# Designing a nanobody against a bacterial nucleotidyltransferase domain-containing protein

Target sequence: MLTDDMKEELVGRIKSAERIDKIFLFGSEAAGTAGPGSDIDLLVVLDKMTMPSSFQERSANYLLISRAIRDIEKKHPIDLLVYTRPEFEKIKASGSLFVQRVLREGIELS

Starting nanobody (the binder), numbered sequentially along the chain: QVQLVETGGGLVQPGGSLRLSCTASGFRSFFFMMTWYRQAPGKQRELVAVIDILLDSINYTDSVRGRFTISRDNTKNMVYLQMNSLKPEDTAVYYCNVFFSTSWGQGTQVTVSS

Predicted complex (target, then binder):
């Protein structure tokens, strides 16, 4: 189970790395069904208005956040998704069941 | 831990084709972003292709664009790489992964030579 202290540390590190729109905790930790060895599932929306035009640009966004939380990741497996605001809007517009569950059942940490 | 199994490599002549397959398994039953990398002897591992089903997006490194096609079985954690018009510079061990995972499979060797 992810503690309040660990949630605060994750948020602090992520916000120190870049301007952030939203941070969602999802998956088993958000649902309260986490067991031993469960991954921490995070979706980070950067406060950026760009739609990345290349893999390099997408990779840079991901690496920026991943590096900020690397020491925690070494101890607690983290499944990280990083999107800009327009990317997140595109994902929301898709109507996928996954996105609906994140918005309904996920916990906003920021 | 994620387990990754790559298959489909082999020896082909320039201009030939191969189709690589990858199965990802592990702690979670579904992965939203899957990738192909390659590593030629004496070089660093480089990204080749990525598929992101949340964004409905596919990206390729410039050297393979138009020749390689990444695809995915949406009902399984399987990803494929169709490689056409193969060149000697495509010779490498090919690895699949689930975007920036630190776990790697054994890879599958692709050799393009006359």
């Amino acid at each position: 189970m992810l503690t309040d202290d660990m949630k605060e540390e994750l948020v602090g590190r992520i916000k120190s790395a870049e301007r952030i729109d939203k941070i969602f905790l999802f998956g088993s930790e958000a649902a309260g069904t986490a067991g031993p060895g469960s991954d921490i599932d995070l979706l980070v929306v950067l406060d950026k208005m760009t739609m990345p035009s290349s893999f390099q640009e997408r990779s840079a966004n991901y690496l920026l956040i991943s590096r900020a939380i690397r020491d925690i990741e070494k101890k607690h497996p983290i499944d990280l998704l990083v999107y800009t605001r327009p990317e997140f809007e595109k994902i929301k517009a898709s109507g996928s069941l996954f996105v609906q569950r994140v918005l309904r059942e996920g916990i906003e940490l920021s | 831990q994620v387990q990754l199994v790559e298959t489909g490599g082999g020896l082909v002549q320039p201009g030939g084709s191969l189709r690589l397959s990858c199965t990802a398994s592990g702690f979670r039953s579904f992965f939203f972003m899957m990738t192909w990398y390659r590593q030629a002897p004496g070089k660093q591992r480089e990204l080749v292709a990525v598929i992101d089903i949340l964004l409905d997006s596919i990206n390729y490194t410039d050297s393979v664009r138009g020749r390689f096609t990444i695809s995915r079985d949406n009902t399984k954690n399987m990803v494929y790489l169709q490689m056409n018009s193969l060149k000697p510079e495509d010779t490498a061990v090919y690895y699949c992964n689930v975007f920036f995972s630190t776990s790697w499979g054994q890879g599958t060797q692709v050799t393009v030579s006359s």

All structures and binding effects described here are predicted by a model rather than measured by experiment.

## 1. What does Phe32His + Asp52Tyr do to the starting design?

Predicted affinity rises, and this design becomes the reference. In CDR1, His32 keeps the contact with target Phe98 and adds target Leu81. In CDR2, Tyr52 still lies against target Arg58 but gives up aspartate's salt bridge to it and a hydrogen bond to target Tyr83. Binder Arg28 also gains a salt bridge to target Asp39. An aromatic ring can pair well with arginine, though this design cannot separate the two mutations.

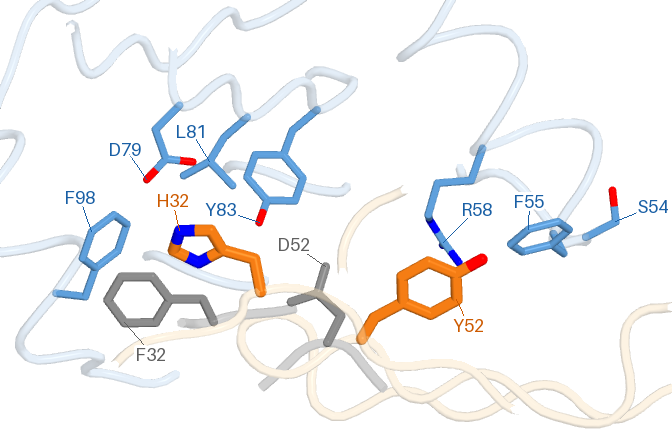
Phe32His + Asp52Tyr near target Arg58, Leu81, Tyr83 and Phe98, with old side chains gray, new ones orange and target residues blue. Throughout, dashed lines are the polar contacts of just the one model drawn; the discussion ignores those that don't recur across predictions.

## 2. How does Ser57Glu fare?

It is computed to be favorable and joins the reference. This CDR2 serine only grazes target Arg58, whereas glutamate forms salt bridges with both target Arg58 and Lys90. Its length and negative charge probably suit this basic pair. Binder Phe30 also gains contact with target Phe98.

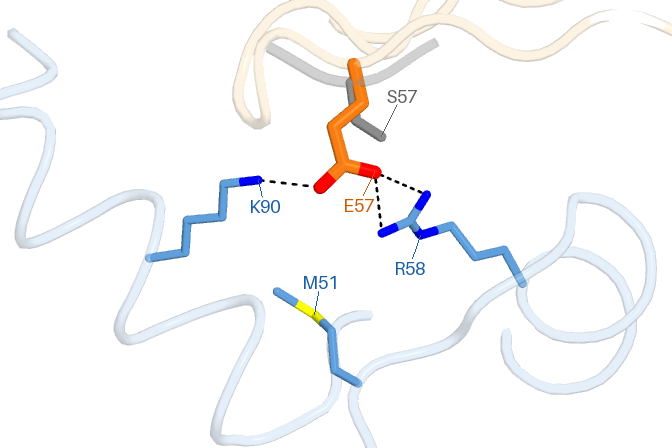
Ser57Glu beside target Arg58 and Lys90.

## 3. What happens with Tyr52Asp?

Predicted affinity falls sharply, so Tyr52 stays. Aspartate restores the salt bridge to target Arg58 in place of the ring's packing, and binder Phe30 loses target Phe98. This single mutation suggests that, with Glu57 already supplying a charge, Arg58 is better served by tyrosine than by a second acid.

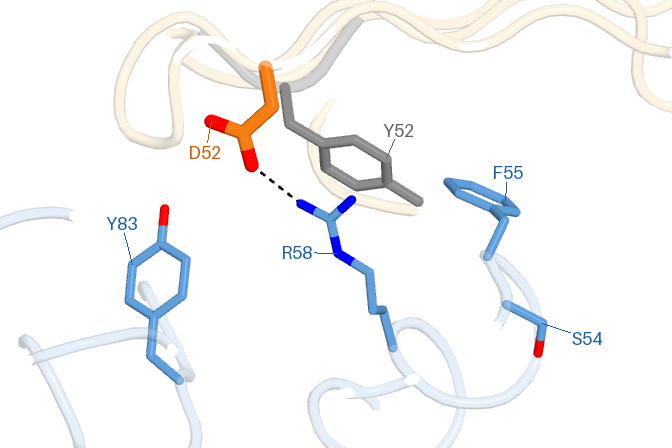
Tyr52Asp near target Phe55, Arg58 and Tyr83.

## 4. What is the effect of Phe30Leu + Leu55Val + Phe99Ile?

The design is far inferior by the score and is dropped. The model cannot place it reliably, so its contacts are unknown. In the reference, Phe30 meets target Phe98, CDR2 Leu55 rests on target Tyr83, Glu87, Lys90 and Ile91, and CDR3 Phe99 only brushes the target. Shrinking the first two may remove important packing.

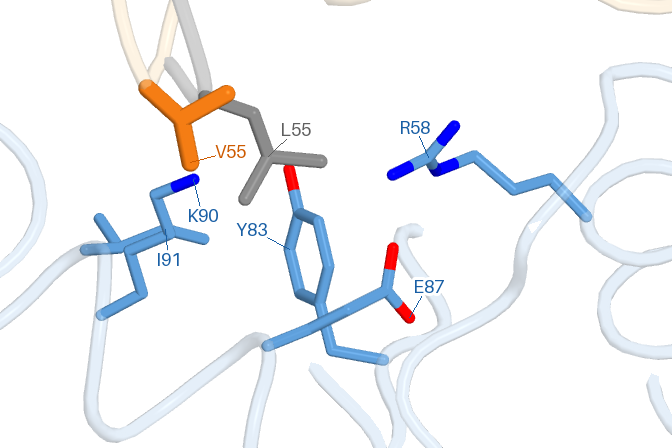
Leu55Val among target Tyr83, Glu87, Lys90 and Ile91.

## 5. How does Leu55Ile + Phe99Tyr + Phe100Tyr compare?

Predicted affinity is lower, and the reference stands. Ile55 keeps target Lys90 and Ile91 but loses Tyr83 and Glu87. In CDR3, Tyr99 packs against target Tyr62 and Leu81, and the new tyrosines hydrogen-bond to the target backbone at Val82 and Ser59, respectively. These additions may fail to offset a poorer fit of the β-branched isoleucine.

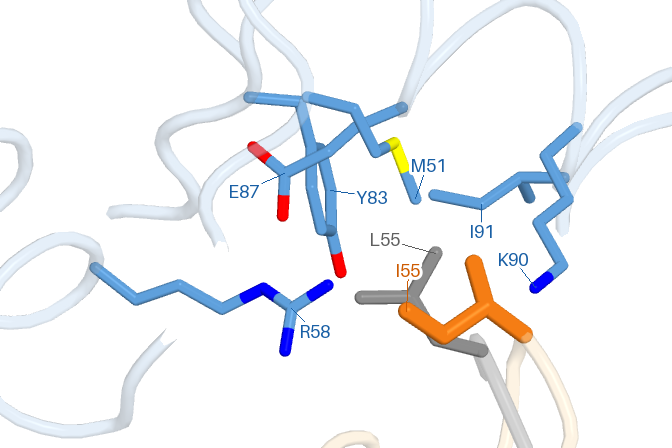
Leu55Ile among target Tyr83, Glu87, Lys90 and Ile91.

## 6. What comes of Arg28Thr + Phe99Asn + Phe100Tyr?

The set is predicted to be advantageous and is carried forward. In CDR1, Thr28 replaces the salt bridge to target Asp39 with a hydrogen bond. Asn99, like the phenylalanine before it, only skims target Tyr62 and Asp79, so a large ring seems unnecessary there. Tyr100 stays against target Ser59 and Tyr62 and adds a hydrogen bond to Ser59. It leaves target Phe55, which binder framework residue Tyr37 now meets.

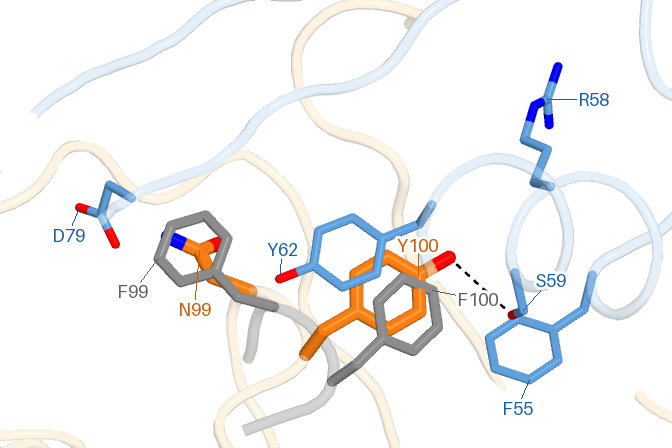
Phe99Asn + Phe100Tyr near target Phe55, Ser59, Tyr62 and Asp79.

## 7. What does Phe31Ile + Met33Leu + Tyr100Trp change?

Predicted affinity rises, making this the reference. Trp100 gives up the hydrogen bond but spans target Phe55, Arg58, Ser59 and Tyr62, and binder Thr35 gains contact with target Phe55. The broad indole plausibly covers this helix face better. CDR1 positions 31 and 33 have no lasting target contact before or after, but may contribute indirectly.

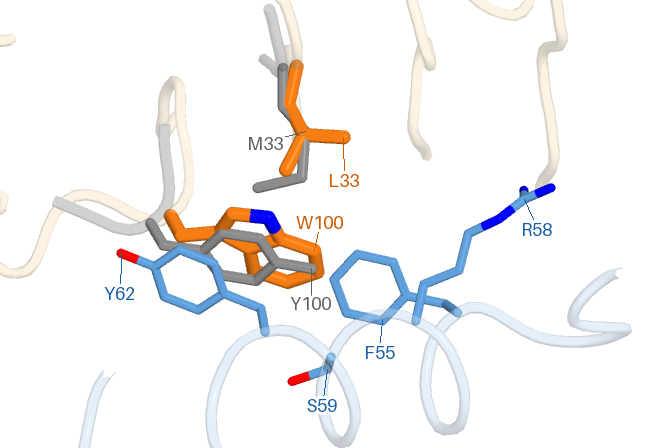
Met33Leu + Tyr100Trp near target Phe55, Arg58, Ser59 and Tyr62.

## 8. Where does Phe30Asp + Tyr52Phe + Leu55Phe lead?

The combination is computed to be strongly unfavorable and is discarded. Asp30 loses the ring's contact with target Phe98, and binder Leu54 loses target Ile91. Binder Phe52 adds target Phe55, while binder Phe55 adds target Arg58 and Tyr83. The wider contacts may not make up for losing hydrophobic cover at position 30.

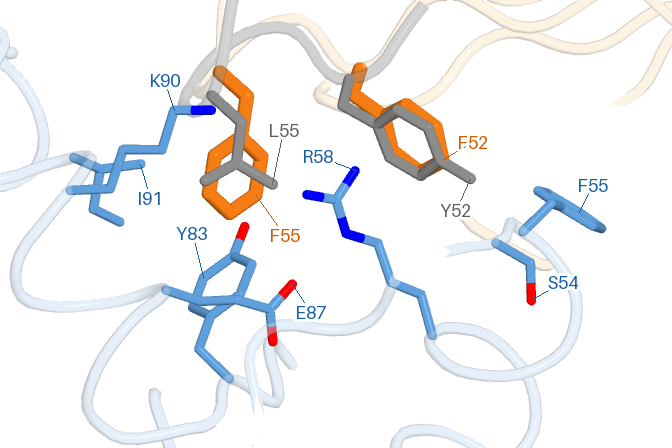
Tyr52Phe + Leu55Phe near target Phe55, Arg58, Tyr83 and Ile91.

## 9. How does Thr28His + Thr35Met + Tyr52Leu perform?

It is inferior by the score, so the reference holds. His28 only grazes target Asp39, losing the hydrogen bond. Met35 keeps target Phe55 and Leu52 gains it, but binder Tyr37 loses it. Leu52 still meets target Arg58, though lacking an aromatic face may be a cost.

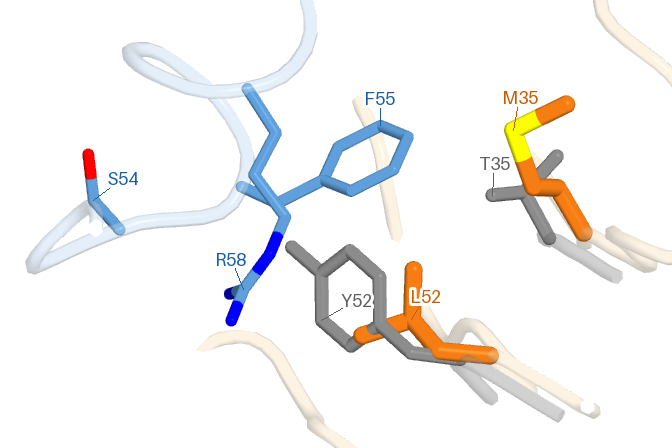
Thr35Met + Tyr52Leu near target Phe55 and Arg58.

## 10. What does Tyr52Asp + Trp100Phe do?

Predicted affinity falls, and neither mutation is kept. Asp52 forms a salt bridge with target Arg58 and a hydrogen bond with target Tyr83, but binder Glu57 loses its own bridge to Arg58. The smaller Phe100 no longer reaches that arginine. Arg58 thus loses two aromatic neighbors, a likely cost.

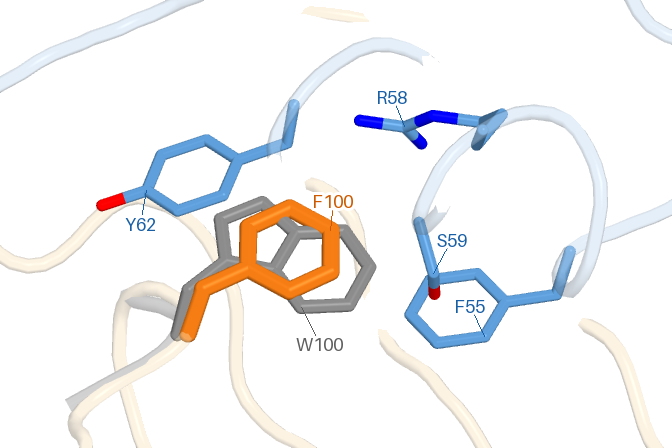
Trp100Phe against target Phe55, Arg58, Ser59 and Tyr62.

## 11. What follows from Val50Leu + Tyr52Arg + Leu55Phe?

These mutations are predicted to be severely damaging and are set aside. No dependable binding arrangement emerges, so any explanation is tentative. Arg52 would bring a positive charge beside target Arg58. Larger side chains might also crowd target Phe55, where CDR2 Val50 sits, and the helix under binder Leu55.

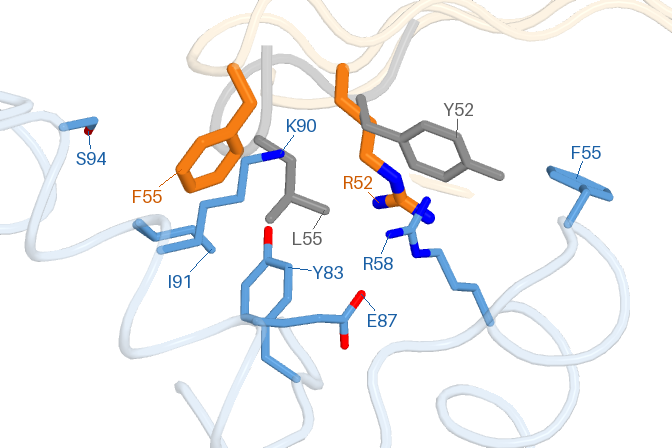
Tyr52Arg + Leu55Phe, laid onto the reference's pose, near target Arg58, Glu87, Lys90 and Ile91.

## 12. How does Tyr52Leu + Leu54Phe + Leu55Pro turn out?

Predicted affinity is much lower, leaving the reference unchanged. Leu52 still meets target Arg58. In CDR2, Phe54 keeps target Ile91 and Phe98 and trades packing on target Tyr83 for a backbone hydrogen bond. Pro55 retains only target Ile91, losing Glu87 and Lys90. Binder Glu57 also loses its bridge to target Lys90, perhaps because proline reshapes the loop.

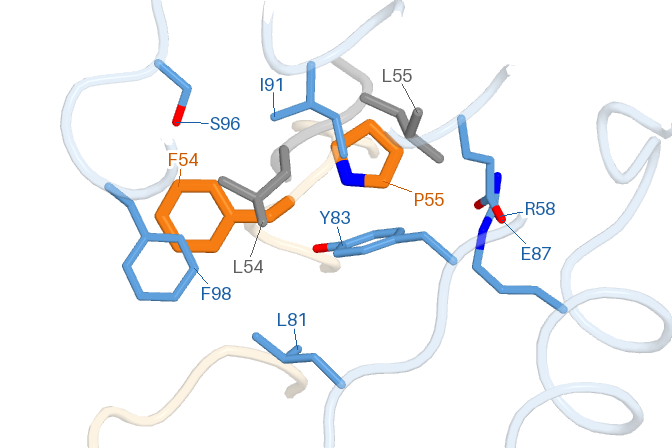
Leu54Phe + Leu55Pro near target Tyr83, Glu87, Ile91 and Phe98.

## 13. What is the result of Tyr52Asp + Trp100Tyr?

The pair is computed to be unfavorable and is not adopted. Asp52 again bonds to target Arg58 and Tyr83, while Tyr100 covers target Phe55, Ser59 and Tyr62 but misses Arg58. As in design 10, polar bonds appear not to replace aromatic packing. Since Tyr52Asp is costly alone, tryptophan's own share remains uncertain.

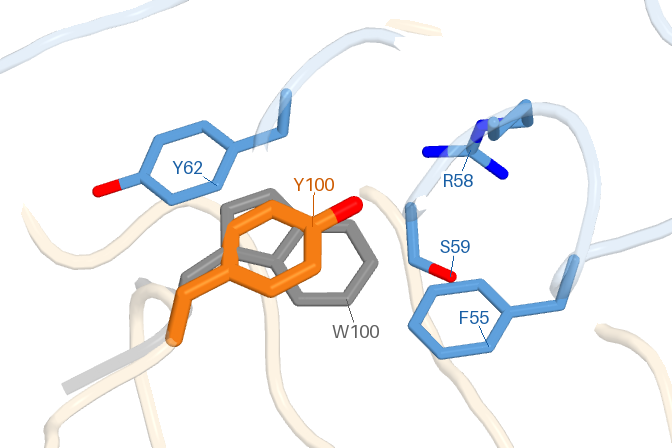
Trp100Tyr against target Phe55, Arg58, Ser59 and Tyr62.

## 14. What happens with Ser29Gly + Phe30Pro + His32Tyr?

Predicted affinity falls steeply, and the reference remains. The model finds no convincing placement for this design. In the reference, these CDR1 residues touch target Asp79, Phe98 and Leu81, respectively. Flexible glycine next to rigid proline could alter the loop that presents all three.

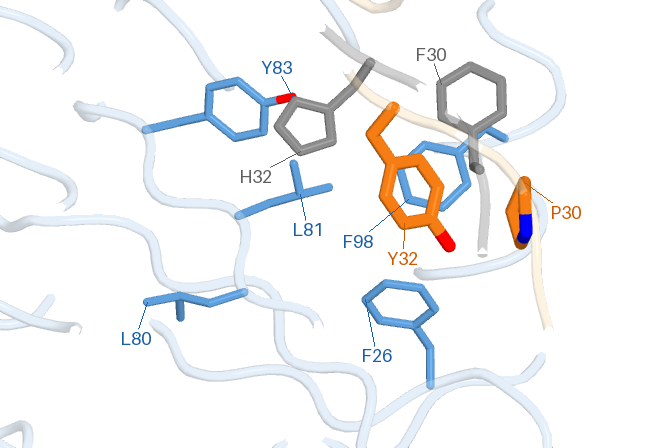
Phe30Pro + His32Tyr near target Leu81, Tyr83 and Phe98.

## 15. How does Phe30Trp + His32Ile measure up?

Predicted affinity is lower, so Phe30 and His32 stay. Trp30 still meets target Phe98, and Ile32 still meets target Leu81. Binder Leu54 loses target Tyr83, while binder Tyr52 and Trp100 gain interactions with the target. The contacts do not clearly explain the decline.

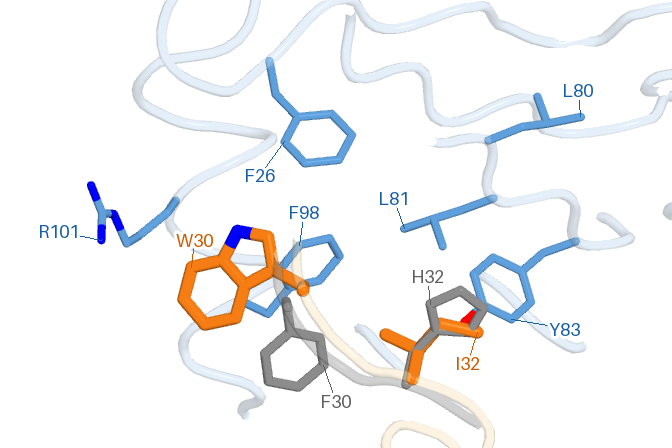
Phe30Trp + His32Ile near target Leu81 and Phe98.

## 16. What does His32Ser + Val50Glu do?

The design is far inferior by the score and is abandoned. Its position on the target is uncertain. Serine may be too short to replace histidine against target Leu81, and glutamate would put a charge where valine meets hydrophobic target Phe55.

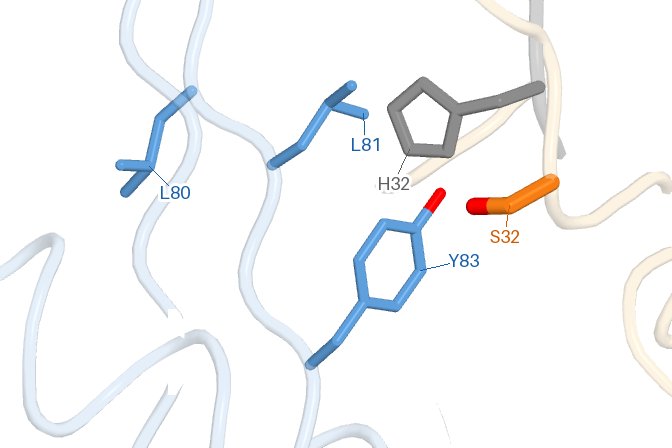
His32Ser near target Leu80, Leu81 and Tyr83.

## 17. What comes of Thr28Asn + Val50Thr + Leu55Phe?

The set is predicted to be very damaging, and the reference is retained. Asn28 loses the hydrogen bond to target Asp39. Thr50 keeps target Phe55 but brings a hydroxyl to that nonpolar ring. Binder Phe55 again spreads to target Arg58 and Tyr83, while binder Leu54 loses Tyr83, hinting at crowding.

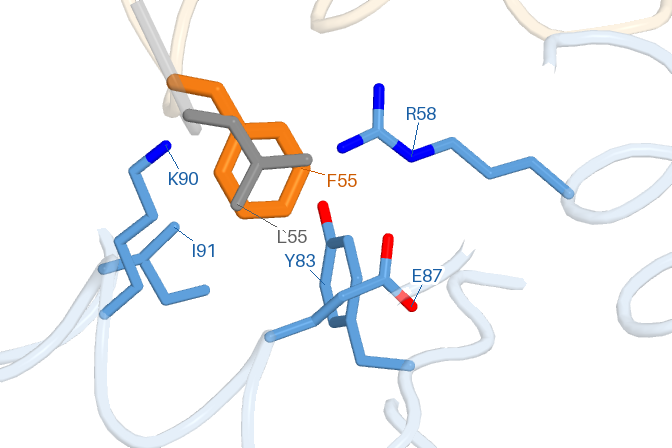
Leu55Phe among target Arg58, Tyr83, Glu87, Lys90 and Ile91.

## 18. How does Val50Pro + Leu54Tyr + Glu57Asp fare?

Predicted affinity is far lower, and none of the mutations is kept. Pro50 still touches target Phe55 but may distort the binder's backbone. Tyr54 keeps target Phe98 and trades Tyr83 and Ile91 for Leu81. Asp57 bridges to target Arg58 alone, probably being too short to reach Lys90 as well.

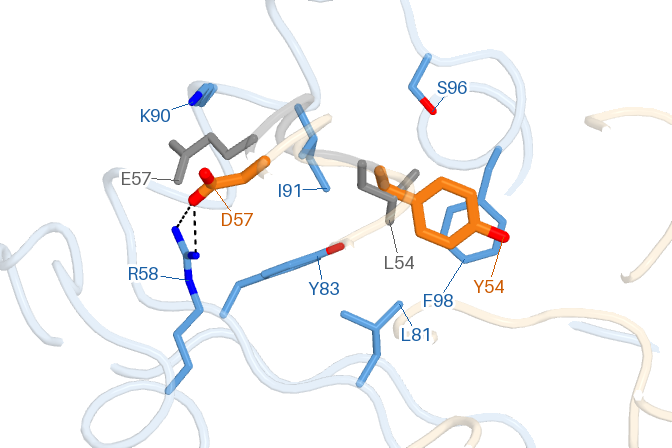
Leu54Tyr + Glu57Asp near target Arg58, Leu81, Lys90, Ile91 and Phe98.

## What the target wants from a binder

Design 7 is the best overall, with a confidently modelled interface and a predicted affinity far above the start. It carries Arg28Thr + Phe31Ile + Phe32His + Met33Leu + Asp52Tyr + Ser57Glu + Phe99Asn + Phe100Trp.

Final sequence: QVQLVETGGGLVQPGGSLRLSCTASGFTSFIHLMTWYRQAPGKQRELVAVIYILLDEINYTDSVRGRFTISRDNTKNMVYLQMNSLKPEDTAVYYCNVNWSTSWGQGTQVTVSS

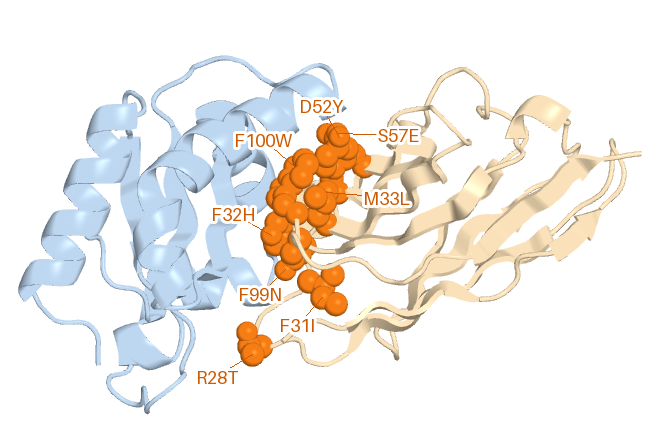
The final complex, with the target pale blue, the binder pale orange and side chains that differ from the start as orange spheres.

The predictions favor surrounding target Arg58 with aromatic rings and one long acid: binder Tyr52, Trp100 and Glu57, which also reaches target Lys90. Single mutations support Tyr52 and Glu57. The other preferences are inferred from combined changes.

Target Phe55 is best met by uncharged packing from binder Thr35, Tyr37, Leu47, Val50 and Trp100, whose large ring extends to target Ser59 and Tyr62. Leucines at binder positions 54 and 55 suit the patch formed by target Tyr83, Glu87, Lys90, Ile91 and Phe98. In CDR1, the favored pairings are Phe30 with target Phe98, His32 with target Leu81, Ser29 with target Asp79, and a Thr28 hydrogen bond to target Asp39.

The predictions argue against aspartate at binder position 52, prolines at 30, 50 or 55, polar side chains at 30 or 50, and reshaping either CDR2 leucine. An added salt bridge or hydrogen bond is not favored when it comes at the expense of this packing.